# A minibinder against a zinc-finger protein

An arginine on one strand of the target stood out at this site, with a tyrosine of the starting binder lying against it and an aspartate paired with its charge. The target was a transcription factor zinc-finger domain-containing protein from Pseudomonadota, and the binder was a helical miniprotein of 75 residues. All structures and binding effects described here were computed, not measured.

Target sequence: MGARVVCNCAPRAELVRVELAPGLPAQQCEACGGVLLGMADHRHWREAAAVSALPGEAAPALSDSPSARACPACTRLMQRYRAGMTPDFRVDHCPACQLVWLDKGEWQALAQAGLATRLGEIVSAAWQRRVQSDELRARREAGLRSKHGDACIDEIKRVREWLDGQAQRDELIALLRAGW

Starting binder: MSEEERYEAGLKMIEKLLAYAEKAKASGLPTGDDYEIEDIVESAKDWLEKYKKPGNSLYVELAEQLYEWLVARSQ

Predicted structure:
């Protein structure tokens, strides 16, 4: 078998043409339910989407695959980008072909979270840095809560917010450290 | 190379990726941007199980690419 369009979930699974939304063509693997989407088609759809509502789909059945994927068009290893959602999943992107792979249910999850029009942003370095920064901050906060207790951290966050509104912030911080 | 030899070479390639990835995971190699090391380990396991089905050399091609990517990050 050549390096043609092959879904990882089956040896020779063919992709069939589908519409993910009105005016948004894509291809779907009938074996696993994953979809292949062109970024140009997504951009065209997004520019027209102000009039169209996405279908009112029920809660998605997420099945994020941990496996890396080959691009169905060129067979190069696809790059994985975090959506930054709860629950989180990764979108696979081939920058050479400008194609995105979404596992079963992931398109509907993006739509439910209001992110369906932002797929181009998700596959950017800036988005990934923000997701990683948010996660690091959340992990550090969880550690602080484990060490000092939730009530202590809640109070510290309240004090920080109050300080951000003060013109004399640096002087007040110095008073907190050193006293008088 | 016979079909049997090609199949065994493919199994060895996927096993090579798995062994390297598990060693990298144990040493704490941060891979962060494109692939998490845990995802690489799970991919290799999944592909090893699926490679036993005839006609899908894609798993070997994927393993070769991911192995080279991982080795490059380890250096």
């Amino acid at each position: 078998m050549g390096a043609r369009v092959v879904c990882n979930c089956a040896p020779r699974a063919e992709l069939v043409r589908v519409e993910l939304a009105p005016g948004l063509p894509a291809q779907q693997c009938e074996a696993c339910g994953g979809v292949l989407l062109g970024m140009a088609d997504h951009r065209h759809w997004r520019e027209a989407a102000a009039v169209s509502a996405l279908p009112g789909e029920a809660a998605p059945a997420l099945s994020d695959s941990p496996s890396a994927r080959a691009c169905p068009a060129c067979t190069r290893l696809m790059q994985r980008y975090r959506a930054g959602m709860t629950p989180d999943f990764r979108v696979d992107h081939c920058p050479a072909c400008q194609l995105v792979w979404l596992d079963k249910g992931e398109w509907q999850a993006l739509a439910q979270a209001g992110l369906a029009t932002r797929l181009g942003e998700i596959v950017s370095a800036a988005w990934q840095r923000r997701v990683q920064s948010d996660e690091l901050r959340a992990r550090r906060e969880a550690g602080l809560r484990s060490k000092h207790g939730d009530a202590c951290i809640d109070e510290i966050k309240r004090v920080r917010e109050w300080l951000d509104g003060q013109a004399q912030r640096d002087e007040l911080i110095a008073l907190l450290r050193a006293g008088w | 190379m016979s079909e049997e030899e090609r199949y065994e070479a493919g199994l060895k390639m996927i096993e090579k990726l798995l062994a390297y990835a598990e060693k990298a995971k144990a040493s704490g190699l941060p891979t962060g941007d494109d692939y998490e090391i845990e995802d690489i380990v799970e991919s290799a396991k999944d592909w090893l199980e699926k490679y036993k089905k005839p006609g899908n050399s894609l798993y070997v091609e994927l393993a070769e690419q991911l192995y080279e990517w991982l080795v490059a990050r380890s250096q």

## Tyr35 and the second helix

Round 1 put glutamate in place of the binder's Tyr35 and serine in place of Leu58. Tyr35, in a loop, lay against target Ala68, Leu77 and Arg80 and hydrogen-bonded to the Met78 backbone, while Leu58, on helix 3, touched target Asn8. With both changes, the predicted complex was weaker. No reliable pose emerged, and the pair alone could not show which change was responsible.

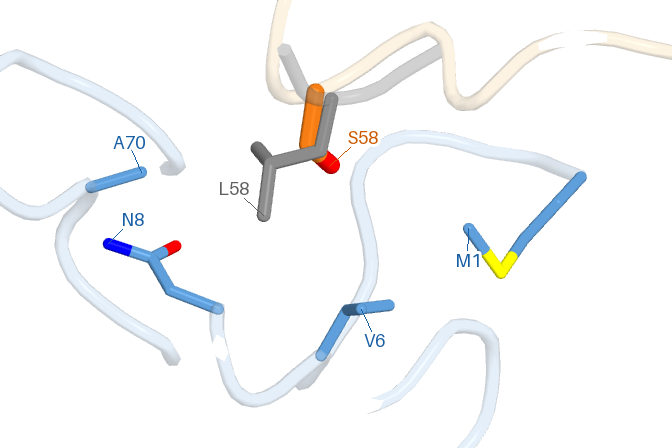
Serine (orange) in place of Leu58 (gray), laid onto the earlier pose, with target Val6, Asn8 and Ala70 in blue. Dashes in these pictures mark polar contacts in a single prediction; the description keeps to bonds found in a majority of the models.

Round 2 tried phenylalanine in place of Tyr35, removing only the hydroxyl. Swapped into the current lead, still the starting design, it left computed binding about the same. The ring kept its packing but lost the bond to target Met78, which suggested that this bond contributed little.

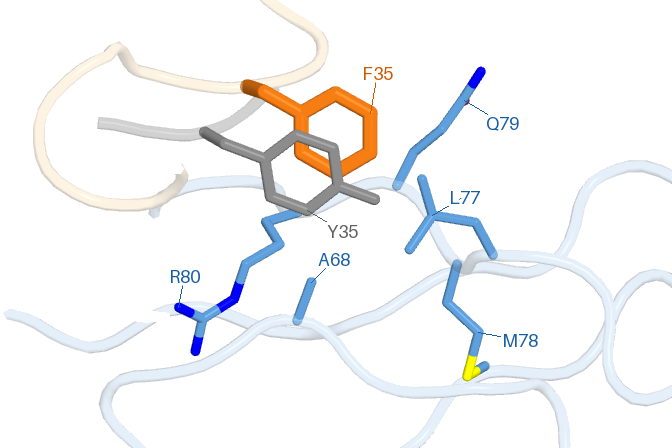
Phenylalanine in place of Tyr35, with target Ala68, Leu77, Met78 and Arg80.

Round 3 removed that side chain altogether, with glycine in place of Tyr35. Taken on its own, this appeared to disfavor binding in the model, and the binder could not be placed with confidence. Since phenylalanine had been tolerated, the missing ring was the likely cause, although glycine may also have loosened the loop.

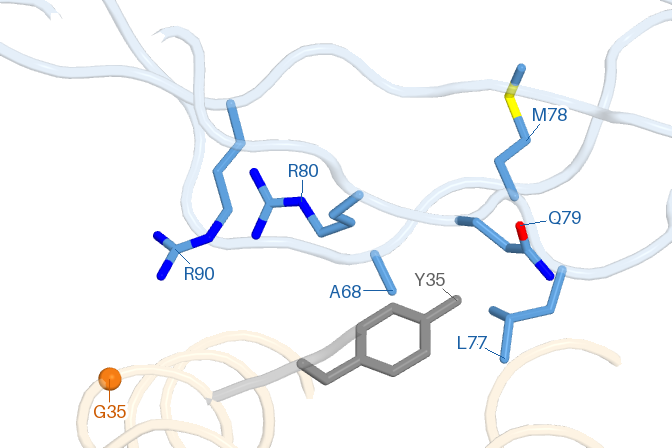
Glycine in place of Tyr35, laid onto the earlier pose, with target Ala68, Leu77 and Arg80.

Round 4 put asparagine in place of Asp46, a helix 2 residue hydrogen-bonded to target Ser67. The predicted effect on binding was neutral. Asn46 found no lasting partner and the binder's Ser43 stopped packing against Ser67, so these contacts seemed dispensable.

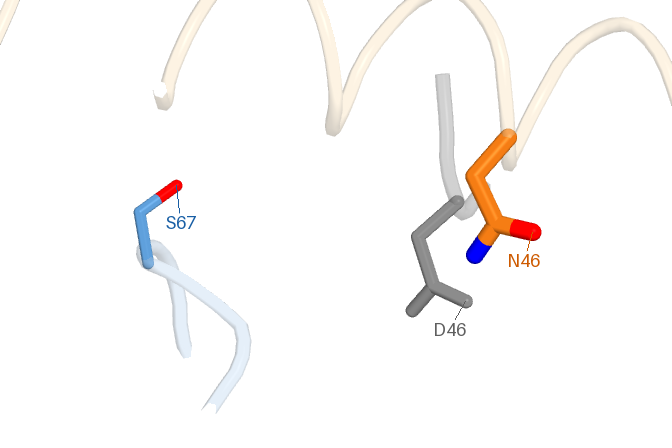
Asparagine in place of Asp46, with target Ser67.

Round 5 tried the longer glutamine in place of Asp46, opposite the same serine. Relative to the current lead, it was predicted to be neutral. Gln46 only grazed target Pro66, and Ser43 again lost its packing on target Ser67. This position apparently did not need a charge.

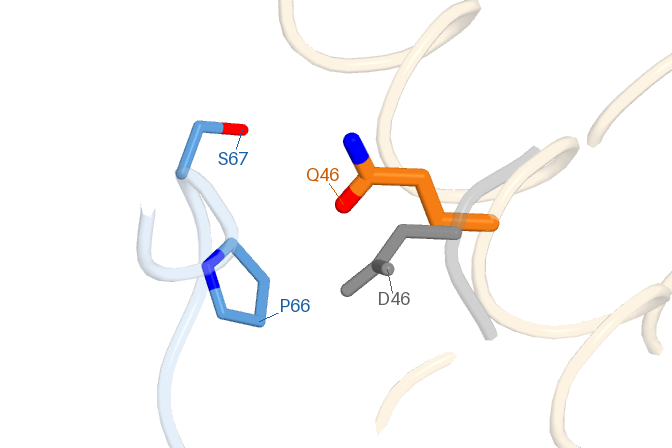
Glutamine in place of Asp46, with target Pro66 and Ser67.

Round 6 combined glutamate in place of Tyr35 with leucine in place of Gln65. From helix 3, Gln65 hydrogen-bonded to the target backbone at Thr75 and Leu77 and rested against Arg76 and Leu77. Against the current lead, the variant lost on predicted affinity and gave no dependable pose. Every variant lacking the ring at position 35 had now fared worse, but any separate cost of leucine, whose side chain cannot hydrogen-bond, remained unknown.

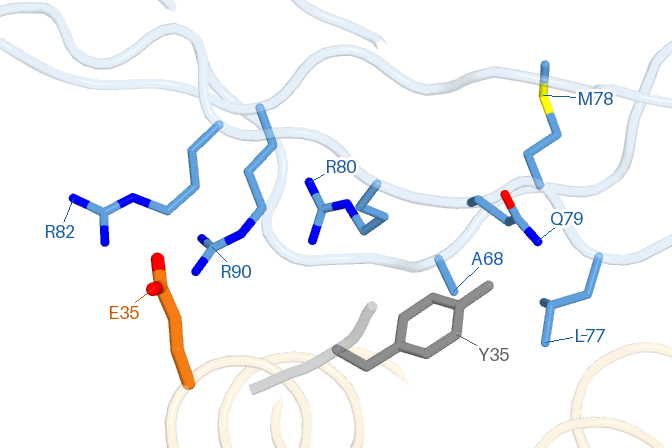
Glutamate in place of Tyr35, laid onto the earlier pose, with target Leu77, Met78 and Arg80.

## The loops and the target strand

Round 7 put arginine in place of Asp33, a loop residue hydrogen-bonded to target Gln132, and glutamate in place of Asp39, which formed salt bridges from helix 2 to target Arg80 and Arg90. With both introduced, the modelled complex was about as tight as before. Arg33 leaned on target Gln128, and Glu39 kept both bridges, probably because the flexible arginines could accommodate a longer acid.

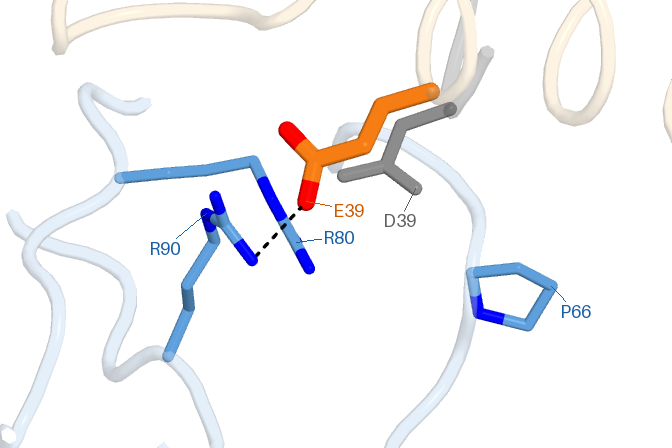
Glutamate in place of Asp39, with target Pro66, Arg80 and Arg90.

Round 8 made two loop changes: glutamate in place of Pro30, which had no stable target contact, and aspartate in place of Asn56, which brushed target Ala10. Together they boosted predicted binding, and the variant became the current lead. Neither new residue held a steady contact, so the contacts did not explain the gain. Extra negative charge may have suited this arginine-rich surface.

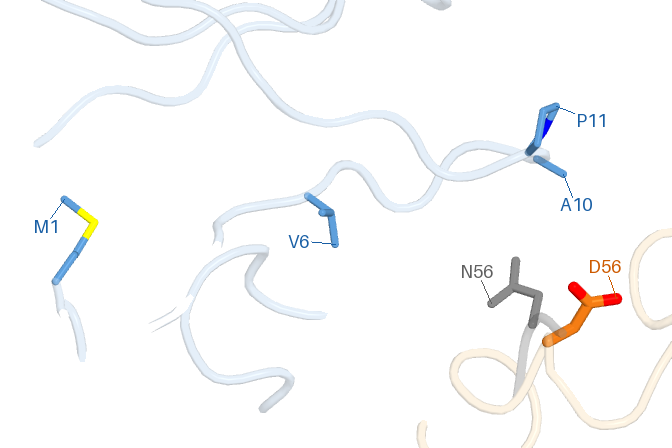
Aspartate in place of Asn56, with target Val6, Ala10 and Pro11.

Round 9 tried phenylalanine in place of Leu66, on helix 3, where leucine lightly touched target Ala68 and Leu77. By itself, the change appeared to disfavor modelled binding strongly. There was no trustworthy pose to inspect, but the rigid ring may have been too bulky for the space.

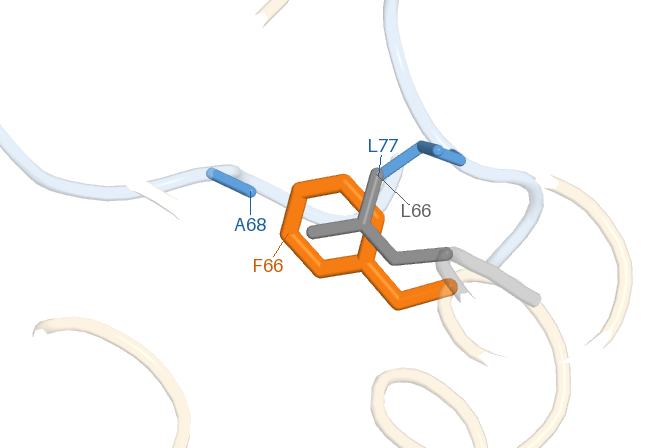
Phenylalanine in place of Leu66, with target Ala68 and Leu77.

Round 10 put proline in place of Asp34, a loop residue that only just reached target Arg80. The computed effect was favorable, and proline was carried forward. Pro34 packed against target Gln79 and made a backbone-to-backbone hydrogen bond with Arg80. Its neighbours adjusted too: Asp33 met target Gln128, and Tyr35 exchanged its packing on Ala68 and Arg80 for Met78 and Gln79. Proline restricts the backbone, and probably held its own carbonyl toward the target strand.

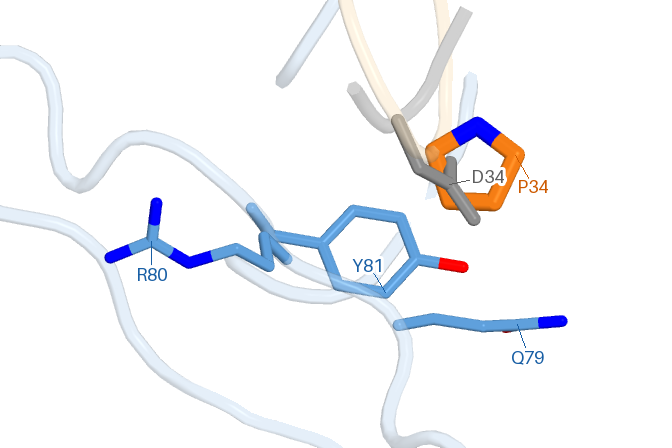
Proline in place of Asp34, with target Gln79, Arg80 and Tyr81.

Round 11 tried tyrosine in place of Asp33, which now rested on target Gln128. This was predicted to benefit binding, and it joined the current lead. Tyr33 reached Tyr81 on the target strand as well as Ala125 and Gln128 on a target helix. The ring likely covered surface that neither aspartate nor arginine had engaged.

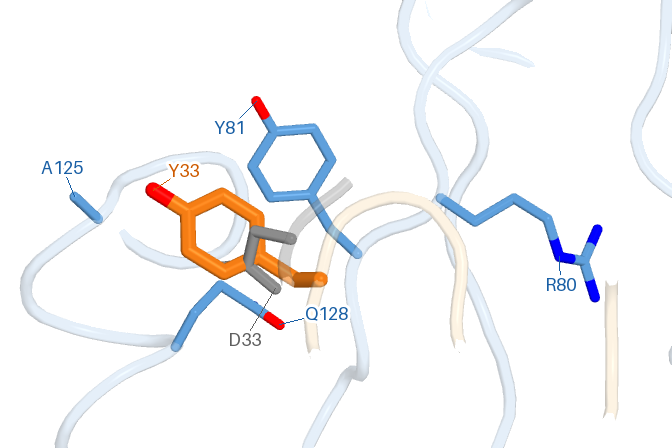
Tyrosine in place of Asp33, with target Tyr81, Ala125 and Gln128.

## The third helix and the strand-facing residues

Round 12 paired glutamate in place of Asp39, the partner of target Arg80 and Arg90, with tyrosine in place of Leu58, which by then lay against target Ala70. The variant tied with the current lead on predicted affinity and was not kept. Glu39 retained both bridges and packed against Arg90, while Tyr58 contacted target Asn8 and Ala70, hydrogen-bonding to the former and to the backbone of the latter. Those bonds may merely have replaced bonds to water.

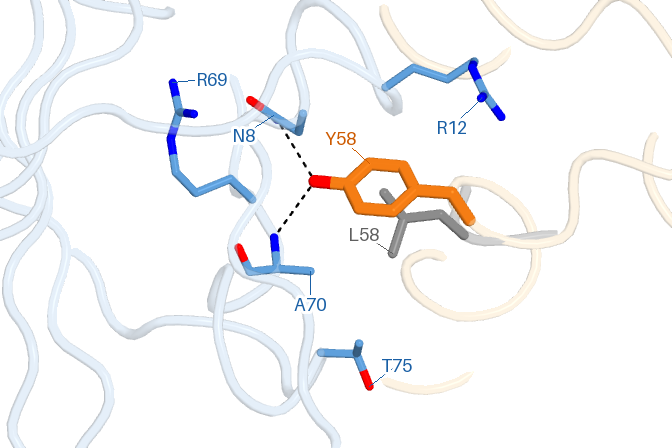
Tyrosine in place of Leu58, with target Asn8, Arg12 and Ala70.

Round 13 put phenylalanine in place of Tyr33, which touched target Tyr81, Ala125 and Gln128, and glutamine in place of Leu66, which touched target Leu77. With these changes the predicted complex was essentially no different, and the lead stood. Phe33 lost only Ala125, and Gln66 still met Leu77. Elsewhere, Tyr35 gained a bond to the target's Leu77 backbone, and the binder's Leu62 left target Arg69. Unless the two effects cancelled, a plain ring sufficed at position 33 and a flexible polar chain was acceptable at 66.

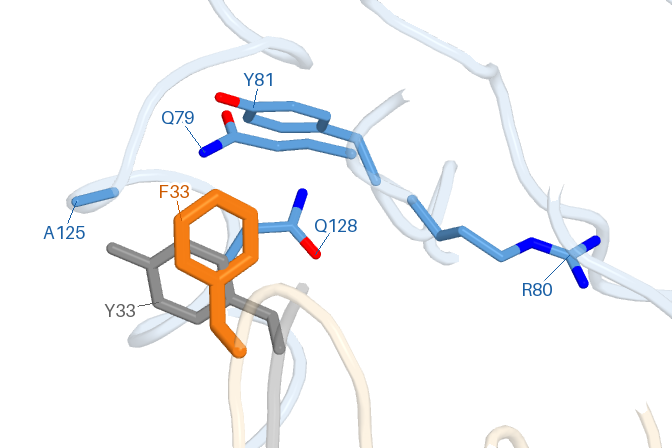
Phenylalanine in place of Tyr33, with target Tyr81, Ala125 and Gln128.

Round 14 tried threonine in place of Pro34, which lay against target Gln79 and bonded to the Arg80 backbone. Swapped into the current lead, it impaired computed binding. Thr34 still touched Gln79, but the backbone bond disappeared, as did the contacts of Tyr33 with target Ala125 and Leu62 with target Leu77. Aspartate had also lacked that bond, supporting the idea that proline set the loop's shape.

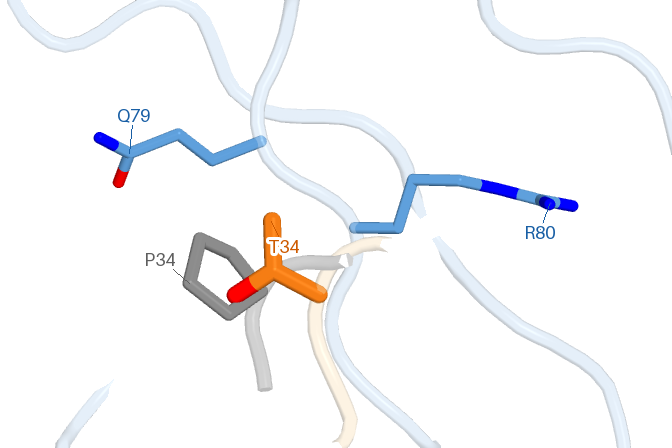
Threonine in place of Pro34, with target Gln79 and Arg80.

Round 15 combined glutamate in place of the arginine-bridging Asp39 with tryptophan in place of Tyr59, a helix 3 residue that skimmed target Asn8 and Arg12. Taken together, they appeared to favor binding in the model, and both were kept. Glu39 held both bridges and packed against target Arg80, Trp59 settled against Asn8, and the binder's Asp56 gained a salt bridge to Arg12. Glu39 had appeared in two neutral pairs, making the larger ring the likelier contributor, but neither change was tested alone.

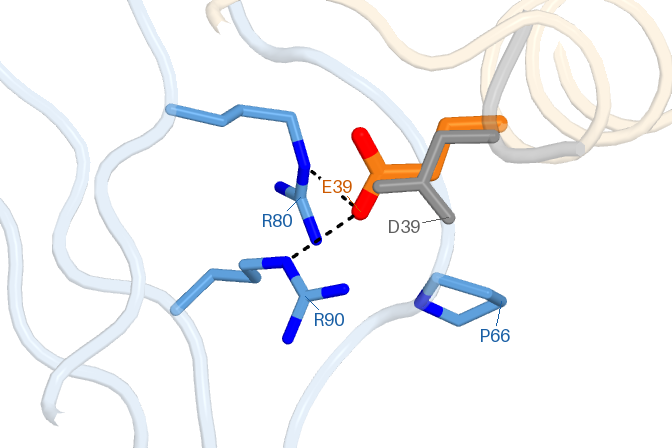
Glutamate in place of Asp39, with target Pro66, Arg80 and Arg90.

Round 16 returned to phenylalanine in place of Leu66, which in this lead rested on target Leu77. The predicted effect was unfavorable. Phe66 contacted target Ala68 and Leu77, and Gln65 picked up contacts with target Thr75 and Arg76, but Asp56 and Leu58 both lost target Arg12. The ring may have shifted helix 3, consistent with the crowding suspected earlier.

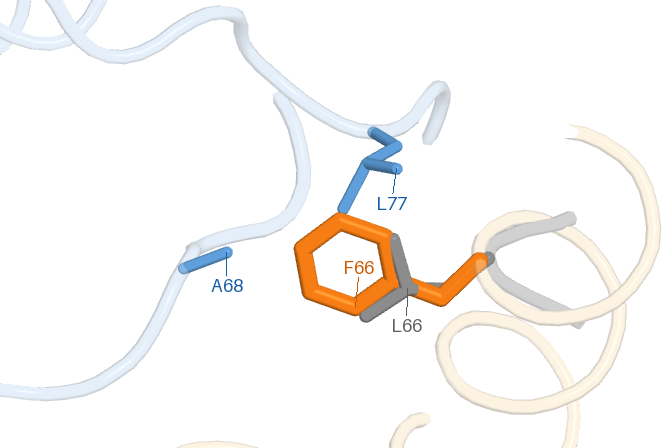
Phenylalanine in place of Leu66, with target Ala68 and Leu77.

## The whole interface

The best design came from round 15 and was predicted to bind far better than the start. It carried Glu30, Tyr33, Pro34, Glu39, Asp56 and Trp59, and its interface was modelled with confidence.

Final binder: MSEEERYEAGLKMIEKLLAYAEKAKASGLETGYPYEIEEIVESAKDWLEKYKKPGDSLWVELAEQLYEWLVARSQ

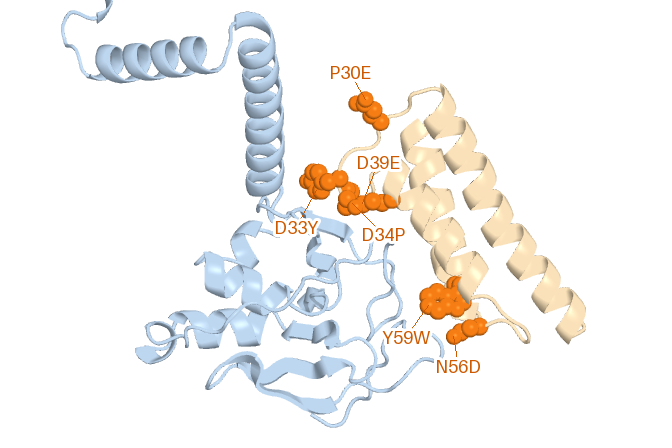
The final complex, with the target pale blue, the binder pale orange and the side chains that differ from the start as orange spheres.

The predictions favored a binder loop fitted to the strand around target Arg80: an aromatic ring at position 33 against Tyr81 and Gln128, proline at 34 for the backbone hydrogen bond, and another ring at 35 against Leu77. Acids at binder positions 36 and 39 paired with target Arg90, with 39 also reaching Arg80 as either aspartate or glutamate.

On helix 3, the favored design placed tryptophan at 59 against target Asn8, leucines at 58 and 62 over Ala70, and Gln65 and Leu66 against Leu77. Acids at 30 and 56 were favored as a pair, while position 46 tolerated neutral amides. The changes to avoid, by these predictions, were removing the ring at 35, giving up proline at 34 and putting phenylalanine at 66.